Designing a minibinder for an F5/8 type C domain

The target is the F5/8 type C domain-containing protein of Stomoxys calcitrans.

Target sequence: MDKQSILSSENFKCSVSSVLNKDTKQHGKQFLYDGQDDTAWSSNEGSPQYISIEFENLQSISSFSLQFQGGFASKEGRIEIQREENETGGSTAYEQTFYADDVNSVQCFKLEEPQTRVRRVKFVFNTSTDFFGRIIVYSLKIFN

Starting binder: MLYTLEEAVERLQEAFPELRYDPATEILRLGNRRIRLRAVFEEGQPWRSNMEGPGDSSFTLIREDDRYSLEIRQ

A model of the two together, with the target as the first chain:
């Protein structure tokens, strides 16, 4: 029990591509990081679906984890990271494809290159094991 | 074979004795693994959801036309 997710210790804003039936009370983005084991974000139909995180303070990231519902998982996804450059005011991008299994267990993914000065992270789910493109995620955690 | 939800849950619990179903939340649980039945986008829309069990076991719960079928691998 163990590493603590930066989504539980840091301030951020979250947005998602869609919410099933627009019912944010039952299926909203808050369930990605609320620490409850009986809640989940459920998307609408269609691919791709995504989760966007914008941190109030710059973060370091080395790994992340996702827990899907089997049958509503993304076997091919992409993490997109935007860093803020020192002193130039610009930003640089990093991205990495990740491949998940269609299972219910928590799955952990390491970045090939740990990132620093991260302002924004986006998880893009390119595919879904659901015929209609729906994605269900019980938990998203991000680690430094 | 086509089941009601209650029948499907009973058959799953026979195969996976530690599986629990909570009708208030409509969640099937096996350890930290979960299937939310309310994940259906629209009423009547088909879906399938799978769960890994102990060892190499697993099951798939399939809903179509308000009836359920099962694929169980043990």
């Amino acid at each position: 029990m163990d590493k603590q997710s930066i989504l539980s210790s840091e301030n951020f804003k979250c947005s998602v591509s869609s919410v099933l039936n627009k019912d944010t009370k039952q299926h909203g983005k808050q369930f990605l990081y609320d620490g409850q084991d009986d809640t989940a974000w459920s998307s609408n139909e269609g691919s791709p679906q995504y989760i966007s995180i914008e941190f109030e303070n710059l973060q370091s990231i080395s790994s992340f984890s996702l827990q899907f519902q089997g049958g509503f998982a993304s076997k091919e996804g992409r993490i997109e990271i935007q860093r803020e450059e020192n002193e130039t005011g610009g930003s640089t991008a990093y991205e990495q494809t990740f491949y998940a299994d269609d299972v219910n267990s928590v799955q952990c993914f390491k970045l090939e290159e740990p990132q620093t000065r991260v302002r924004r992270v986006k998880f893009v789910f390119n595919t879904s094991t659901d015929f209609f493109g729906r994605i269900i995620v019980y938990s998203l955690k991000i680690f430094n | 074979m086509l089941y009601t939800l209650e029948e499907a849950v009973e058959r799953l619990q026979e195969a996976f004795p530690e599986l629990r179903y909570d009708p208030a939340t409509e969640i099937l649980r096996l350890g930290n693994r979960r299937i939310r039945l309310r994940a259906v986008f629209e009423e009547g829309q088909p879906w399938r959801s799978n769960m890994e069990g102990p060892g190499d076991s697993s099951f798939t719960l399939i809903r179509e036309d308000d009836r359920y079928s099962l694929e169980i691998r043990q």

All the structures and outcomes here are computed predictions about the binding interface, and none has been measured.

1. What does R29→Y do to the starting binder, our first template? Predicted binding is sharply reduced, and the design has no reliable pose. In the template, R29 on the binder's second strand forms a salt bridge with target D37. Tyrosine has no positive charge to offer that acid, which probably accounts for the loss.

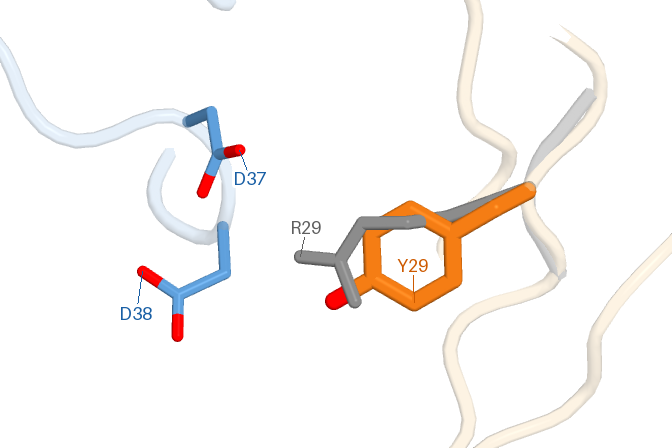
R29→Y overlaid on the template's pose near D37 and D38, with the old side chain gray, the new one orange and target residues blue. In every panel, a dashed line is a polar contact in that particular model; only those that persist from model to model count as bonds in the text.

2. How does R48→A, on the fourth strand, fare? The modelled interaction gets much weaker, with no dependable placement on the target. R48 only grazes target G70, G71 and F72, so its contacts do not explain so large an effect.

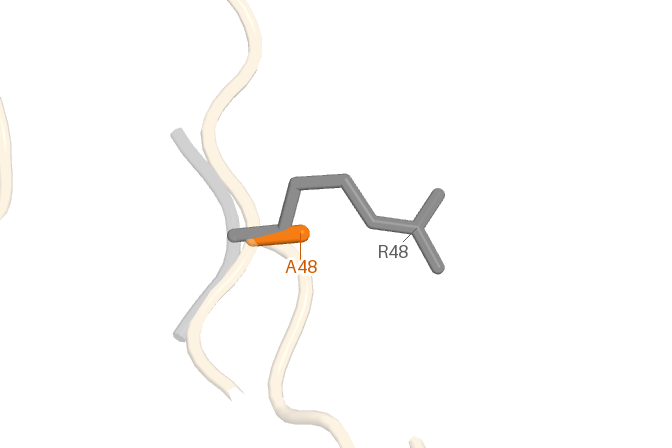
R48→A on the template's pose, with no target residue close enough to draw.

3. What happens with R34→D on the third strand? Predicted binding falls steeply, leaving the pose uncertain. R34 lies against target D37 and Y138, and hydrogen-bonds to Q67 and the D37 backbone. Aspartate is probably too short to do the same, and it brings negative charge toward an acidic patch.

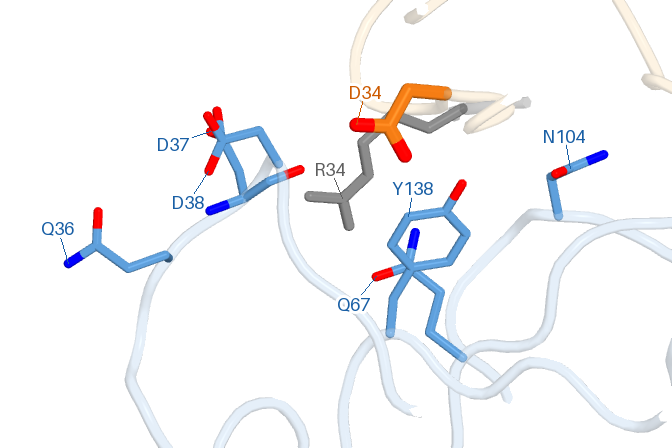
R34→D on the template's pose, with target residues including D37, Q67 and Y138.

4. And E52→Y, back on the fourth strand? The modelled interaction is far weaker, and no convincing complex emerges. E52 rests against target V103 and N104, with hydrogen bonds to S105 and to the backbones of N104 and S105. A bulky ring is unlikely to reproduce the way a carboxylate accepts hydrogen bonds from this loop.

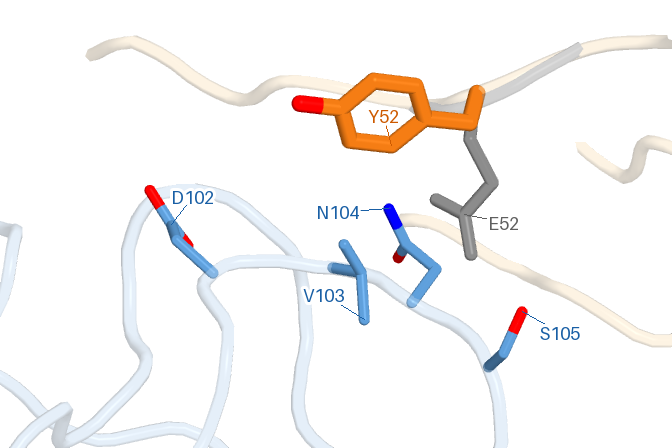
E52→Y on the template's pose, beside target D102, V103, N104 and S105.

5. Where does R36→E, on the third strand, take us? Predicted binding is greatly reduced, with no trustworthy pose. The R36 side chain hydrogen-bonds to target H27 and the backbones of Q26 and D38, while its own backbone bonds to Q69 and Y138. Glutamate places a negative charge near D38, so repulsion is a plausible cause.

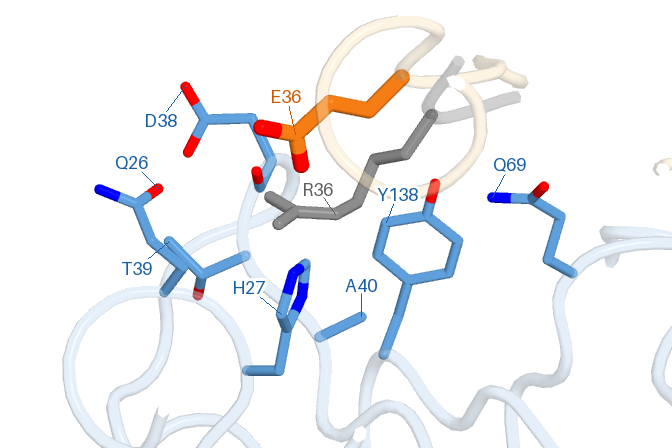
R36→E among target residues including Q26, H27, D38 and Y138.

6. What about F41→N, in a binder loop? The modelled interaction weakens drastically, and the binder's placement becomes unclear. F41 makes only glancing contact with target L20 and N21, too little to explain this. The ring may help shape the loop in a way that a small amide cannot.

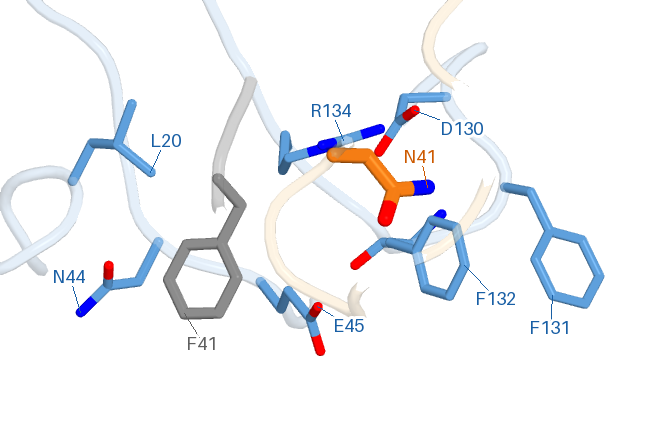
F41→N on the template's pose, with target residues including L20, F131 and F132.

7. What follows from I35→S? Predicted binding drops a long way, and no pose can be assigned with confidence. I35 sits against target Q69 from the third strand. Serine gives up that nonpolar bulk and is less inclined to form a strand, so the damage may lie partly within the binder.

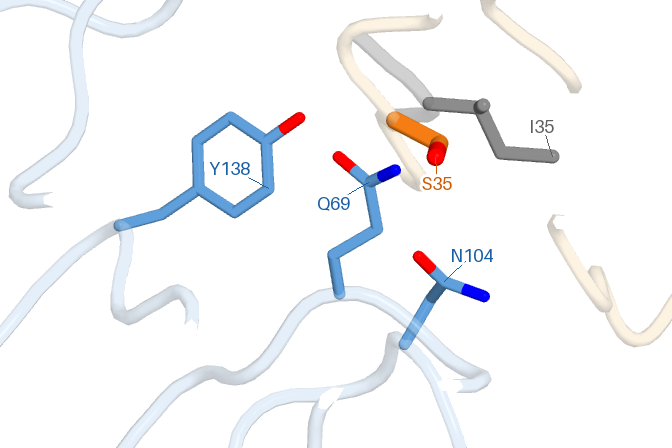
I35→S on the template's pose, near target Q69, N104 and Y138.

8. How does the fourth strand respond to N50→Q? The modelled interaction becomes much weaker and lacks a reliable pose. N50 pairs backbone to backbone with target G70, and its side chain hydrogen-bonds to the backbones of G71 and D102. Glutamine keeps the amide but adds a carbon, which probably moves it out of register with those partners.

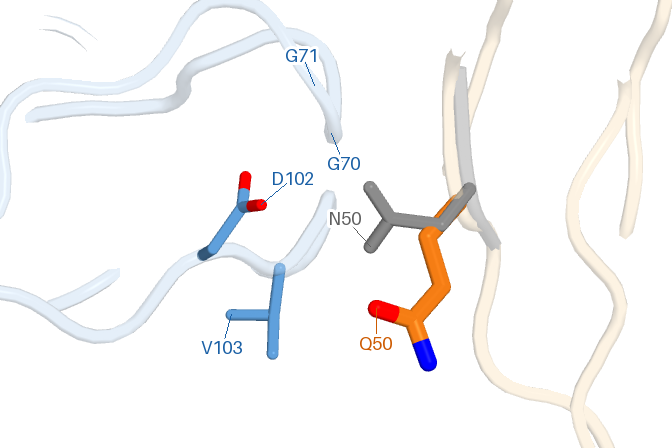
N50→Q on the template's pose, beside target G70, G71, D102 and V103.

9. Returning to the second strand, what does R29→Q do? Predicted binding is heavily reduced, with the pose again in doubt. Glutamine is polar and flexible, but cannot form a salt bridge with target D37. Taken with the tyrosine design, this suggests that charge matters here.

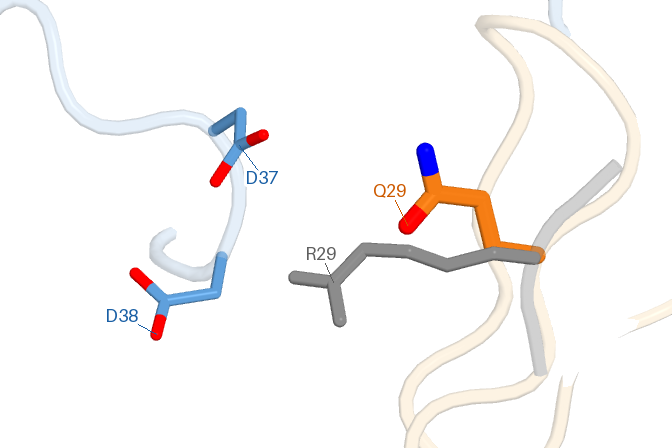
R29→Q on the template's pose, near target D37 and D38.

10. Now what of N50→K? The modelled interaction gets far weaker, and no credible pose is found. Lysine might seem a partner for target D102, but N50 bonds to that residue's backbone and to that of G71. A long, flexible amine is probably a poor substitute for the compact amide.

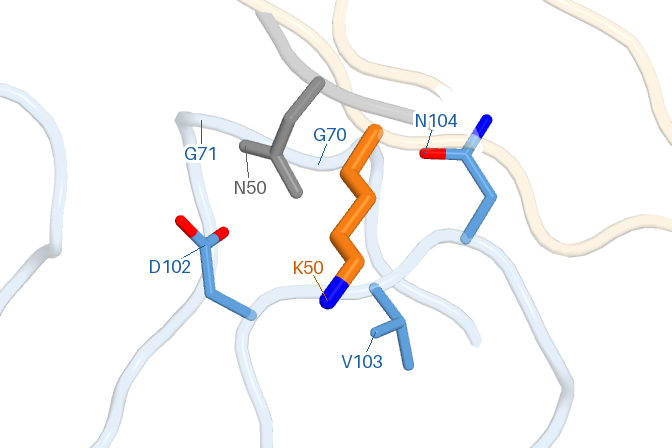
N50→K with target G70, G71, D102, V103 and N104.

11. What comes of R48→S? Predicted binding is greatly reduced, without a well-defined complex. As with alanine, the light touch of R48 on target G70, G71 and F72 offers no explanation. The arginine may support the binder's own structure.

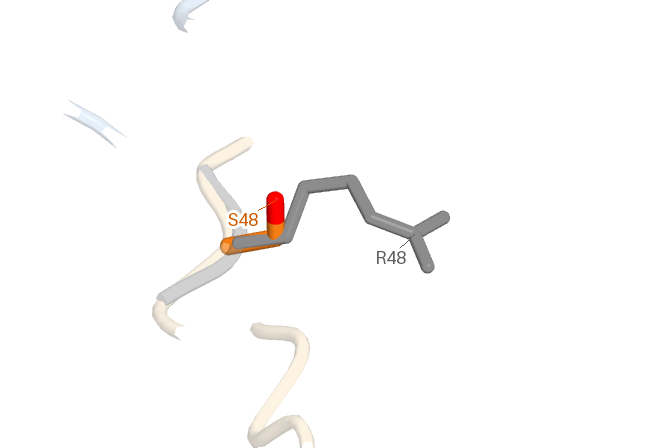
R48→S on the template's pose, with no target residue near enough to show.

12. What does R36→I bring? Predicted binding is improved, and this design becomes the template. The hydrogen bonds to target Q26, H27 and D38 disappear. Isoleucine instead nestles against D38, T39 and Y138 and keeps the backbone bond to Q69. Binder R34 gains a backbone bond to Y138, while I35 and S49 lose contacts with Q69. Close packing by a strand-favoring residue seems to suit this site better than arginine's polar network, without glutamate's negative charge.

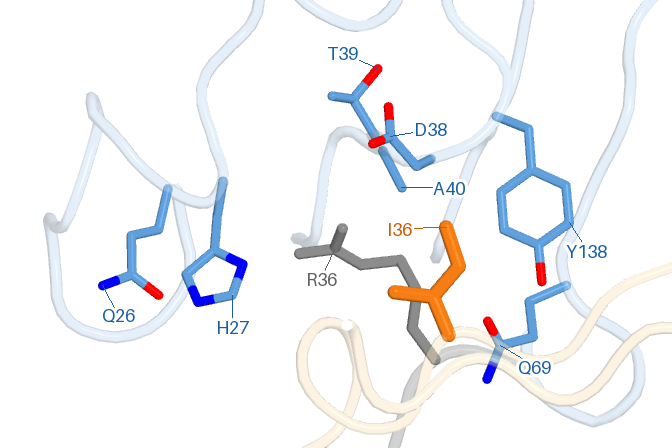
R36→I among target residues including H27, D38, T39 and Y138.

13. With I36 in place, how does F41→Y fare? The modelled interaction gets stronger, so Y41 joins the template. Like phenylalanine, tyrosine only brushes target L20 and N21, and binder Q45 loses a hydrogen bond to target R134. The contacts leave the gain unexplained, though the contrast with asparagine suggests that an aromatic ring is useful here.

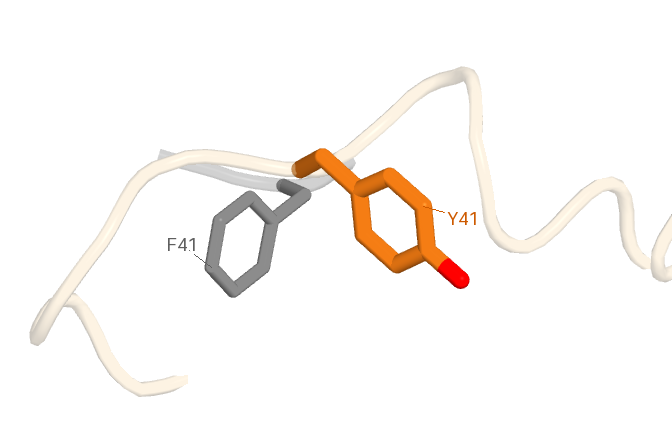
F41→Y, with no target residue close enough to draw.

14. What does N50→K do on this template? Predicted binding is reduced, although this time there is a pose to inspect. K50 keeps the backbone pairing with target G70 and makes a backbone bond to N104, but the side-chain bonds to G71 and D102 vanish. Binder E52 also trades a hydrogen bond to S105 for one to N104. The missing amide is the likeliest cause.

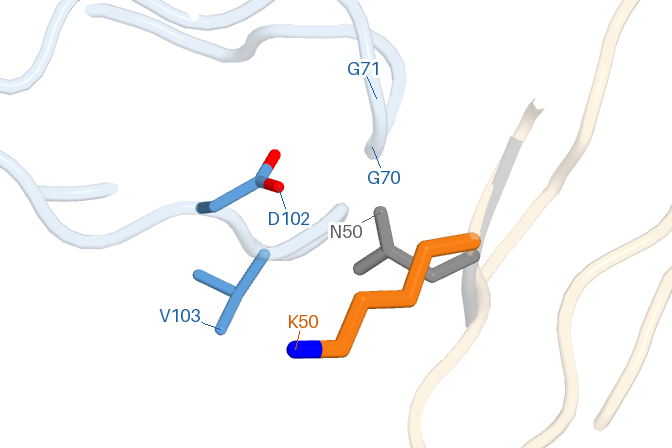
N50→K beside target G70, G71, D102 and V103.

15. And N50→T at the same spot? The modelled interaction gets weaker. T50 has backbone bonds to target G70 and N104, but no longer lies snugly against G70 or bonds to G71 and D102. Replacements both longer and shorter have now lost ground, which points to a need for asparagine's particular reach.

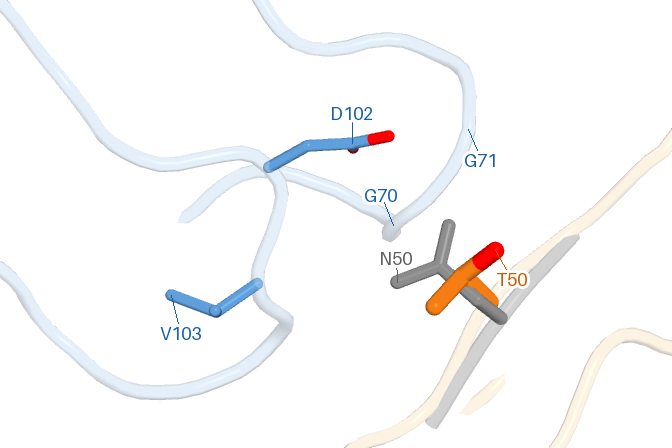
N50→T beside target G70, G71, D102 and V103.

16. How does R48→Y turn out? Predicted binding is reduced, and the template keeps R48. Where arginine hardly met the target, tyrosine presses against G71 and hydrogen-bonds to the T129 backbone. Meanwhile binder E52 loses its packing against N104. That loss, or an internal role for arginine, may outweigh the new contacts.

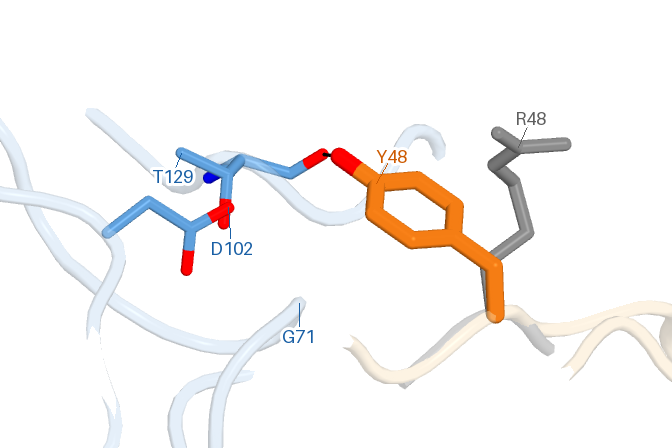
R48→Y near target G71, D102 and T129.

17. What happens with V40→M, next to Y41 in the loop? The modelled interaction gets stronger, and the change is kept. Valine lay against target F72 and I136, while methionine retains only F72. Elsewhere in the binder, E42 now rests on target L20, Q45 regains its bond to R134, and W47 loses its packing on F72. The longer, flexible side chain may let the whole loop settle more favorably.

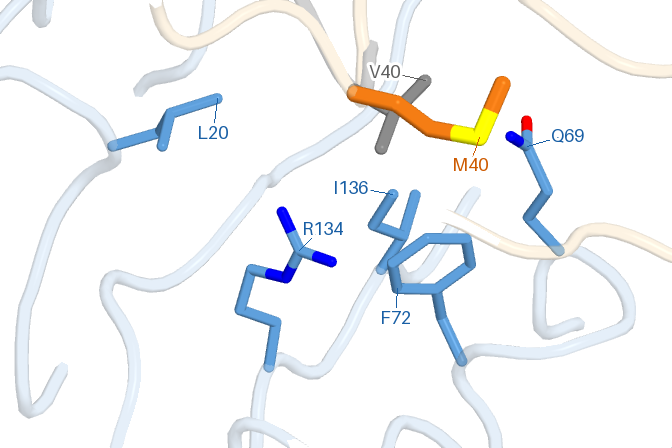
V40→M with target L20, Q69, F72, R134 and I136.

The best design overall carries R36→I + V40→M + F41→Y. Its predicted binding is greatly improved over the start, and its interface is modelled with confidence.

Final binder: MLYTLEEAVERLQEAFPELRYDPATEILRLGNRRIILRAMYEEGQPWRSNMEGPGDSSFTLIREDDRYSLEIRQ

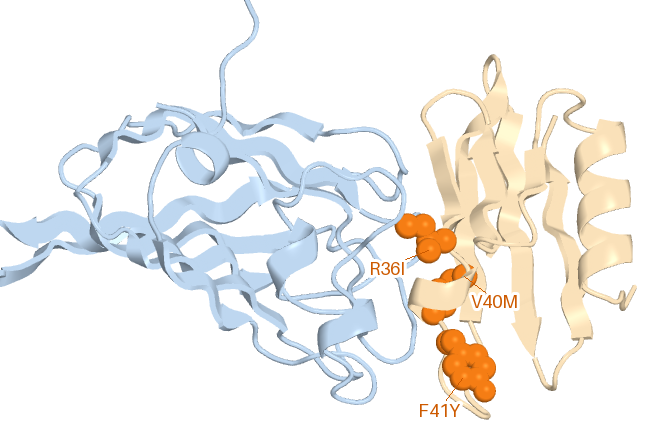
The final complex, with the target pale blue, the binder pale orange and the changed side chains as orange spheres.

What, then, does this target want from a binder? Around the target's acidic D37 and D38, the predictions favor arginine at binder positions 29 and 34, followed by nonpolar isoleucines at 35 and 36, the latter fitting against T39 and Y138. Along the fourth strand, they favor asparagine at 50 to hydrogen-bond with the backbone of target G70, G71 and D102, and glutamate at 52 for N104 and S105. In the loop, they favor methionine at 40 against target F72 and an aromatic residue at 41, tyrosine being the best tried. Binder Q45 and P46, never varied, meet target F132 and R134.

The predictions argue against acids at 34 or 36, neutral residues at 29, serine at 35, a different reach at 50 and a bulky ring at 52. They also caution against judging a residue by its contacts alone: positions 41 and 48 scarcely meet the target, yet small side chains at either sharply weaken the modelled interaction.